# Editing a minibinder against a Desulfovibrionales CoA-binding domain-containing protein

The target is a CoA-binding domain-containing protein from Desulfovibrionales.

Target sequence: MIFDESMREALVEAKVIAIIGAKDKAGQPVNMVGTYLIDQGYTVIPVHPIRQNVWGLTTYKSIADIPVHVDIVNVFRASQYCSAHADEVLALKHKPKMFWMQSGIRSQEAGEKLAANGIAVVENKCIMVEHSRLGLENK

Starting binder: SREEEAQQAIDVLLFEYIRKMRAAGKASPEKNEEFERELREIAADYGLSVEEAKRRMEAAFKRFLRQ

Every structure and every effect on binding described here is a computed prediction, not a measurement.

## 1. Q7A and D11Q

In terms of binding the target, Q7A with D11Q is predicted to make the binder superior to its parent, the starting design. On binder helix 1, Gln7 lies against target Ser103 and Gly104, while the smaller Ala7 touches only Ser103. Binder Asp11 hydrogen-bonds to Ser103; Gln11 gives that up, stays against target Cys126 and reaches Val129. A longer, uncharged side chain may suit this fairly nonpolar patch, though neither edit is tested alone. This mutant becomes the parent.

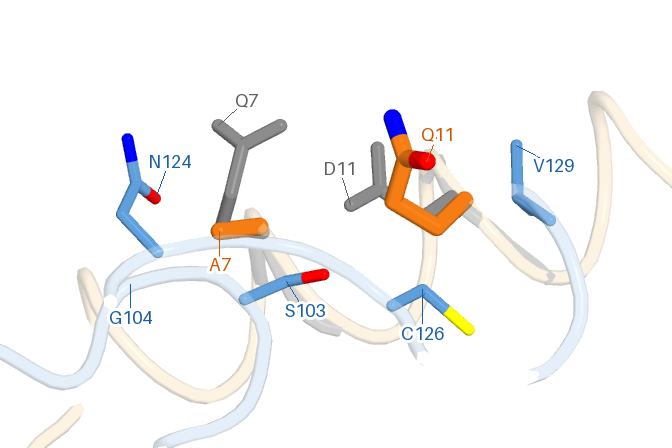
D11Q and Q7A near target Ser103, Gly104, Cys126 and Val129, with old side chains gray, new ones orange and target residues blue. Here and below, any dashes link polar atoms that lie close in one sampled model; the discussion ignores those that don't recur across predictions.

## 2. A9H and E34S

A9H with E34S leaves the binder's predicted hold on the target about as it was. Binder Ala9 only grazes target Pro29, whereas the histidine ring rests against it. Position 34, on binder helix 2, makes no lasting contact as either residue. The added packing brings no evident gain here, and the parent stays.

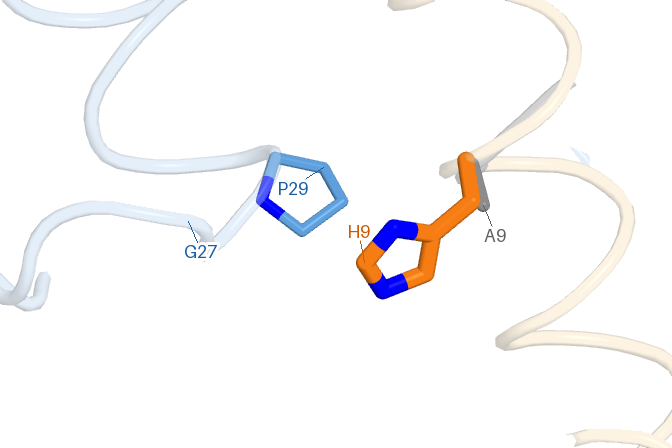
A9H beside target Gly27 and Pro29.

## 3. Q11R and Q67I

Prediction: Q11R with Q67I in the binder greatly weakens binding to the target. The mutant has no reliable pose, so its contacts are unknown. In the parent, Gln11 sits on target Cys126 and Val129, while the terminal Gln67 merely brushes target Asp4 and Arg133. A bulky, charged arginine at the closer-packed position seems the likelier problem. Both edits are dropped.

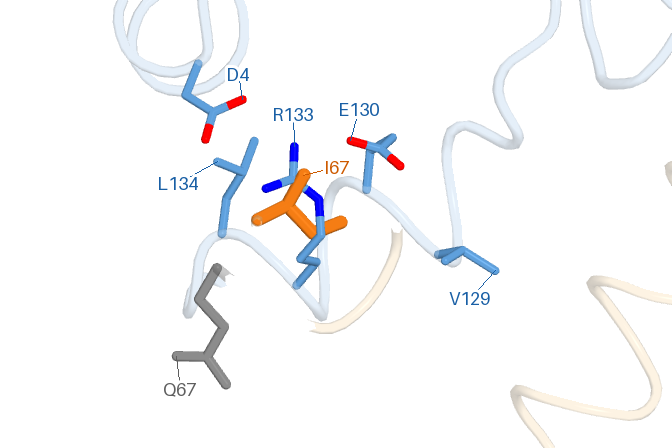
Q67I overlaid on the parent's pose, near target Asp4, Glu130 and Arg133.

## 4. E4D and R19Y

Modelled binding by the E4D, R19Y mutant trails far behind the parent's, and no trustworthy pose emerges. Binder Glu4 normally lies against target Ala78, Gly104 and Ile105 and hydrogen-bonds to Ser79, including its backbone. Aspartate keeps the charge but may be too short to do this. Tyrosine, meanwhile, cannot reproduce binder Arg19's salt bridge to target Glu137. Either change could account for the result, and neither is kept.

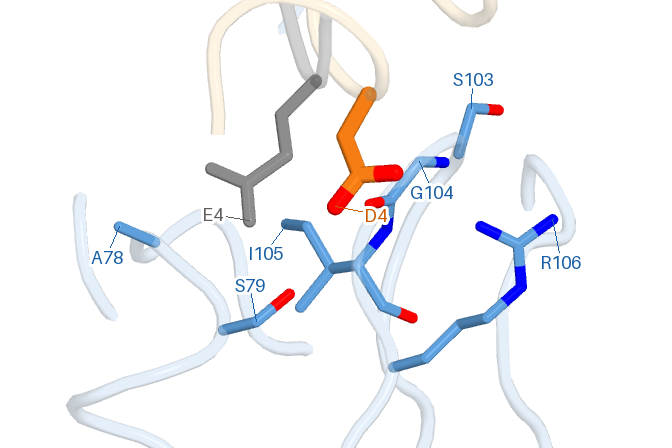
E4D overlaid on the parent's pose, near target Ala78, Ser79, Gly104 and Ile105.

## 5. L14F and R22L

I'd call L14F with R22L a heavy loser for predicted binding. The mutant cannot be placed on the target with confidence. The parent's Arg22 hydrogen-bonds to target Ser132 and pairs with Glu137, and leucine can do neither. Binder Leu14 only skims target Val129, although a larger ring there could also disturb the fit. The parent stands.

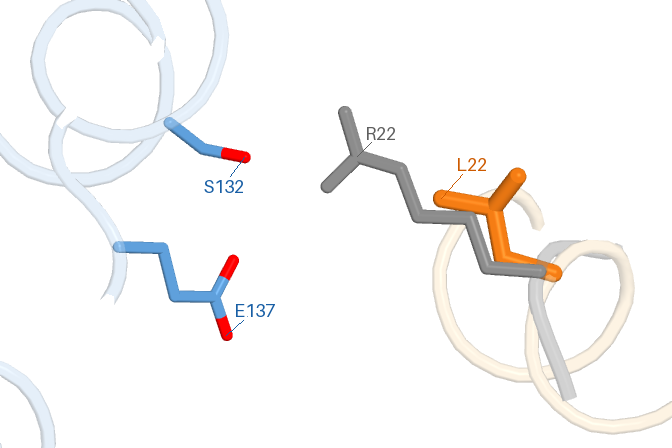
R22L overlaid on the parent's pose, beside target Ser132 and Glu137.

## 6. E4L and F64H

For binding the target, E4L with F64H is expected to make the binder far inferior to the parent, with no dependable pose. Leucine lacks the carboxylate through which binder Glu4 bonds to target Ser79. On binder helix 3, Phe64 covers target Val129, Ser132 and Arg133, and a smaller, more polar histidine may cover them poorly. The two effects cannot be separated, and both edits are discarded.

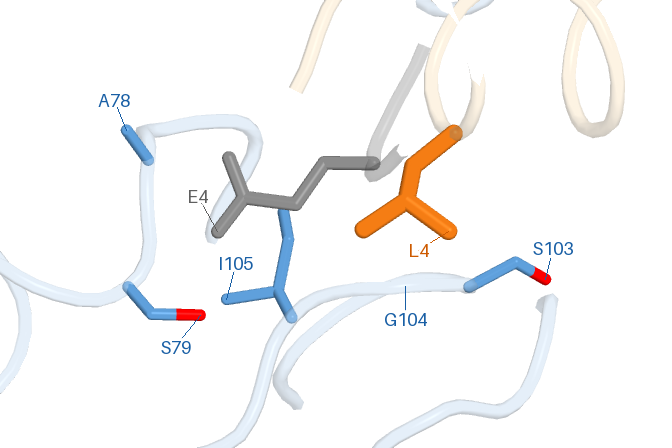
E4L near target Ala78, Ser79, Gly104 and Ile105.

## 7. A9H and R19K

A9H with R19K leaves the binder's computed hold on the target tighter than the parent's. Binder His9 again rests on target Pro29, and Lys19 preserves the salt bridge that Arg19 makes to target Glu137. Since A9H changes little alongside E34S, the lysine or the combination may be responsible, but the contacts do not show why lysine would be preferable. Both edits carry forward into the new parent.

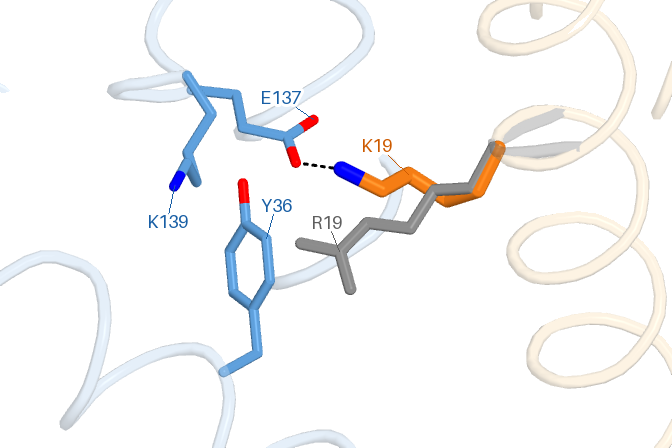
R19K near target Tyr36, Glu137 and Lys139.

## 8. F15M and F64A

Prediction: F15M with F64A in the binder sharply weakens binding to the target. Binder Phe15 lies among target Tyr36, Met128, Val129 and Ser132; methionine retains all but Tyr36. Binder Ala64 loses the contacts with Val129 and Ser132 and hardly reaches Arg133.

Elsewhere, binder Arg63 settles against target Lys125, but Lys19 loses its bridge to Glu137, and binder Arg66 comes close to the like-charged Arg133. Removing both rings probably leaves the hydrophobic surface around Val129 poorly covered. The parent is retained.

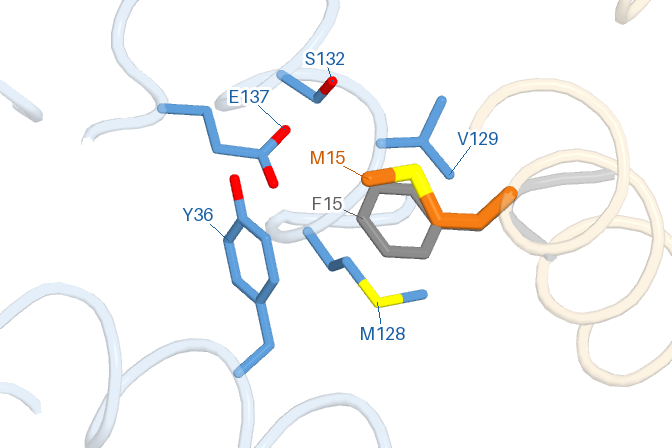
F15M among target Tyr36, Met128, Val129, Ser132 and Glu137.

## 9. Q11E and F15Y

Predicted binding by the Q11E, F15Y mutant falls far short of the parent's. Binder Glu11 stays on target Cys126 but exchanges Val129 for Ser103. Binder Tyr15 gains a hydrogen bond to target Glu137 and also leaves Val129. The new bond evidently does not compensate, perhaps because both side chains abandon Val129 or because position 11 is charged again. Neither edit goes forward.

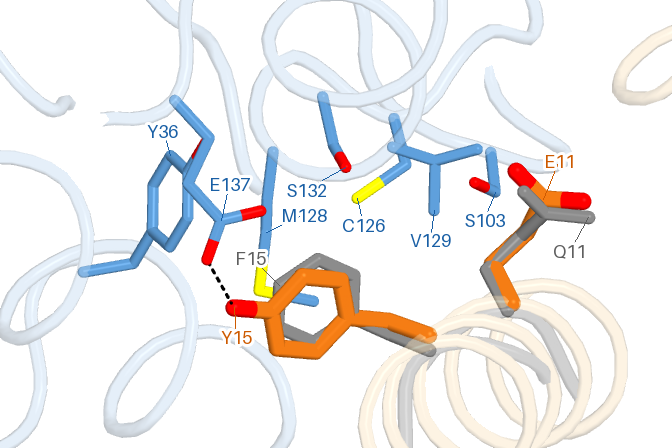
F15Y and Q11E near target Tyr36, Ser103, Cys126, Val129 and Glu137.

## 10. V12Y and F64D

I'd call V12Y with F64D a loser for modelled binding, by a wide margin. No credible pose is found. The parent's compact Val12 fits against target Pro29 and Met32, where tyrosine may be too large. F64D puts a short, charged side chain where a ring covers target Val129, and the neighboring Arg133 offers no apparent rescue. The parent is unchanged.

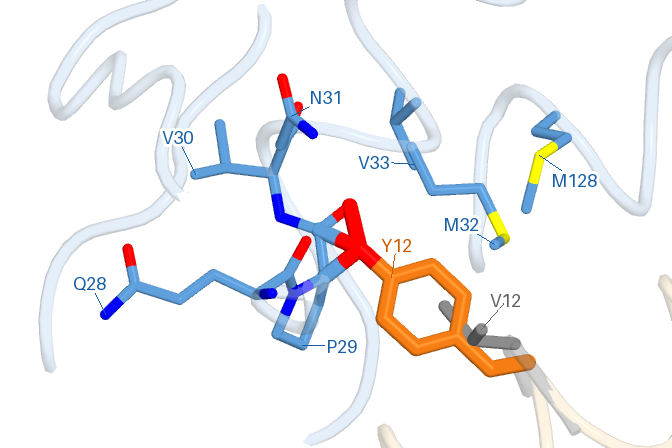
V12Y beside target Pro29, Met32 and Met128.

## 11. K31V and F64Y

As to binding the target, K31V with F64Y is predicted to make the binder superior to the parent. Binder Tyr64 keeps phenylalanine's packing on target Val129, Ser132 and Arg133 and adds a hydrogen bond to Ser132. Binder Arg63 also comes to rest on target Lys125, while Phe15 slips off Val129. Position 31, on helix 2, has no persistent target contact before or after, so the added hydroxyl is the likelier contributor, though it is not isolated. This mutant is the new parent.

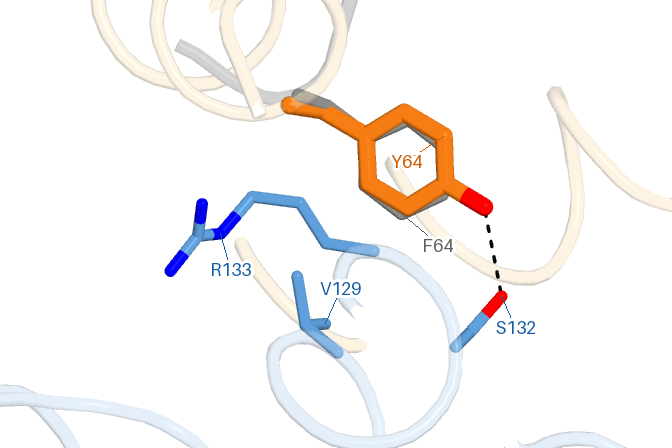
F64Y against target Val129, Ser132 and Arg133.

## 12. F35L and R63E

F35L with R63E leaves the binder's expected hold on the target looser than the parent's. Binder Arg63 lies against target Lys125 and Arg133, despite their shared charge, and forms a salt bridge with Glu130. Glu63 pairs with Lys125 instead, which looks attractive but gives up the other contacts. Binder Arg22 also loses Glu137, and Tyr64 no longer packs on Ser132. Position 35, on helix 2, stays off the target but could affect the binder's fold. Both edits are set aside.

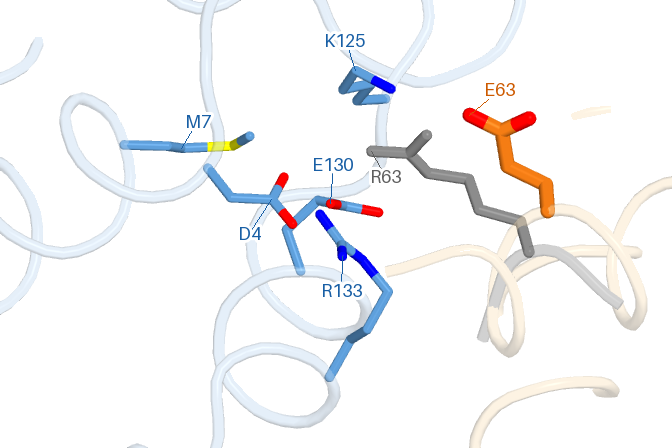
R63E near target Lys125, Glu130 and Arg133.

## 13. Q8T and R22L

Prediction: Q8T with R22L in the binder severely weakens binding to the target. The mutant's pose is too uncertain to read. The parent's Gln8 fits against target Pro29, Phe76 and Ser103 and hydrogen-bonds to the Ser103 backbone, probably beyond a threonine's reach. R22L removes the charge that pairs with target Glu137. Its appearance in another much poorer mutant suggests that Arg22 matters and leaves the cost of Q8T unclear. Neither is kept.

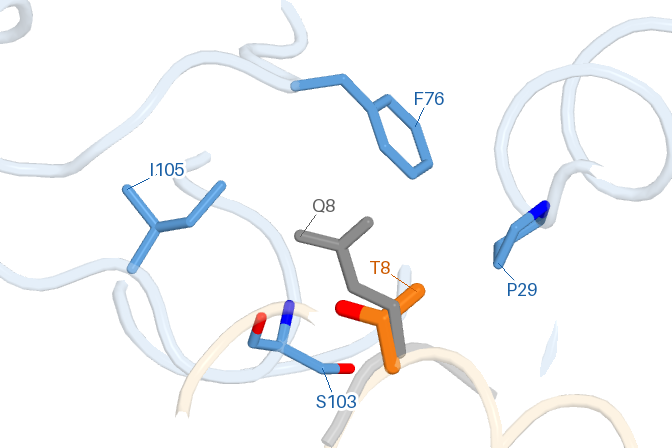
Q8T overlaid on the parent's pose, near target Pro29, Phe76 and Ser103.

## 14. E16L and F35L

Computed binding by the E16L, F35L mutant trails that of the parent. Binder residue 16 lies on target Met32 as either glutamate or leucine, and residue 35 still has no stable target contact. Leucine might seem a natural partner for methionine, and the contacts do not explain the decline. The parent stays.

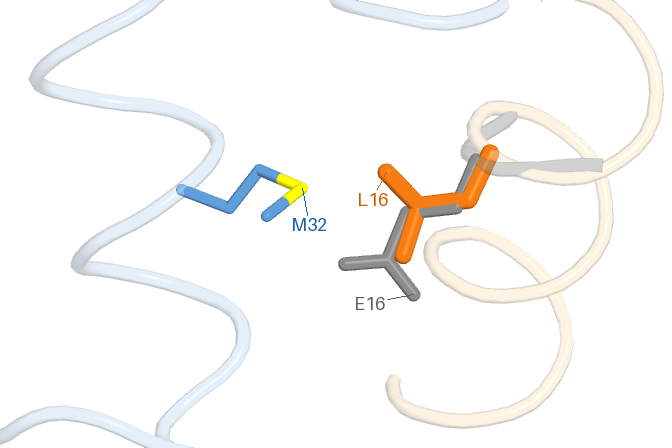
E16L beside target Met32.

## 15. E16L and K54R

I'd call E16L with K54R a loser for predicted binding. Binder Leu16 again keeps the contact with target Met32. Position 54, on helix 3, has no lasting target contact either way, while binder Arg63 stops packing on target Lys125. With E16L giving a poorer result beside different partners, it is the likely common cause, though the mechanism is unclear. Both edits are dropped.

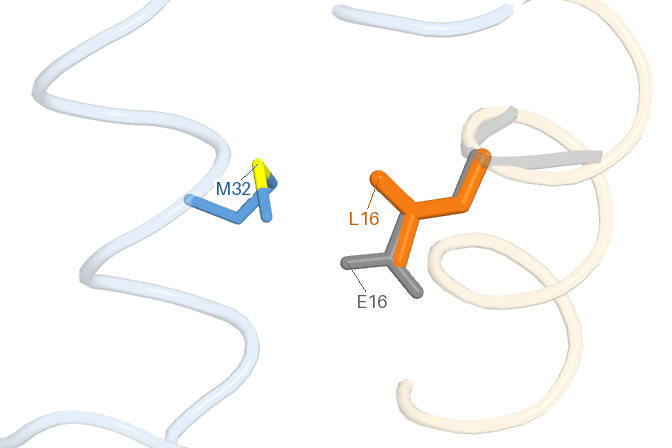
E16L next to target Met32.

## 16. E4K and Q11D

In terms of binding the target, E4K with Q11D is expected to make the binder far inferior to the parent. Binder Lys4 still lies along target Ala78, Gly104 and Ile105, but loses the hydrogen bonds to Ser79 and meets the positively charged Arg77. Binder Asp11 regains its original bond to target Ser103 and loses Val129. Both changes plausibly contribute, and neither is kept.

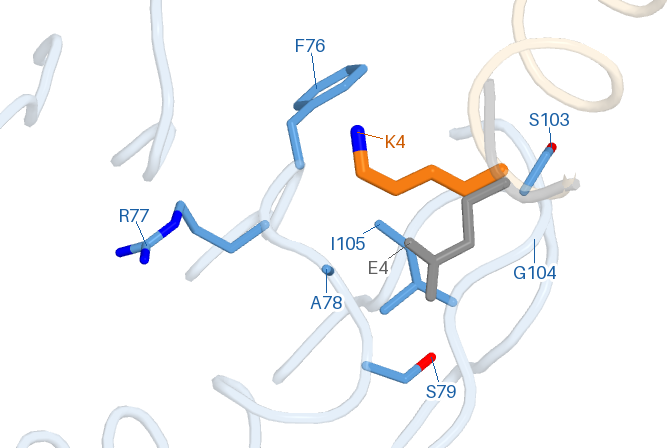
E4K near target Arg77, Ala78, Ser79, Gly104 and Ile105.

## What this target wants

The best design is mutant 11, which carries Q7A, A9H, D11Q, R19K, K31V and F64Y. It is predicted to bind far better than the start, with a confidently modelled interface.

Final binder: SREEEAAQHIQVLLFEYIKKMRAAGKASPEVNEEFERELREIAADYGLSVEEAKRRMEAAFKRYLRQ

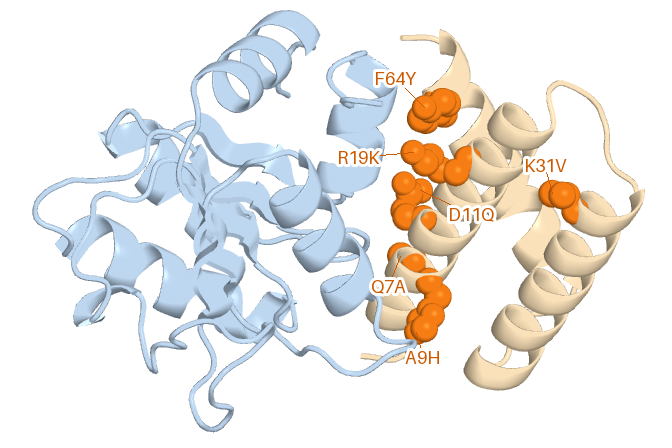
The final complex, with the target pale blue, the binder pale orange and side chains that differ from the start as orange spheres.

Because the edits come in pairs, preferences at single positions are inferences. Binder helix 1 carries most of the interface. There the predictions favor Glu4 bonding to target Ser79, Gln8 reaching the backbone of target Ser103, and neutral Gln11 on target Cys126 and Val129. They favor a compact Val12 against target Pro29 and Met32, Phe15 against target Tyr36 and Met128, and Glu16 over leucine. Positive side chains at binder positions 19 and 22 pair with target Glu137, while Ala7 and His9 fit without being shown to help individually.

On binder helix 3, the predictions favor Arg63 pairing with target Glu130 and a large aromatic ring at 64, preferably tyrosine, covering target Val129 and bonding to Ser132.

In the binder, they argue against shortening Glu4 or removing its negative charge, putting a charge at 11, enlarging Val12, neutralizing 19 or 22, and shrinking the ring at 64. A new hydrogen bond or salt bridge is no assurance of better predicted binding when existing packing is lost along with it.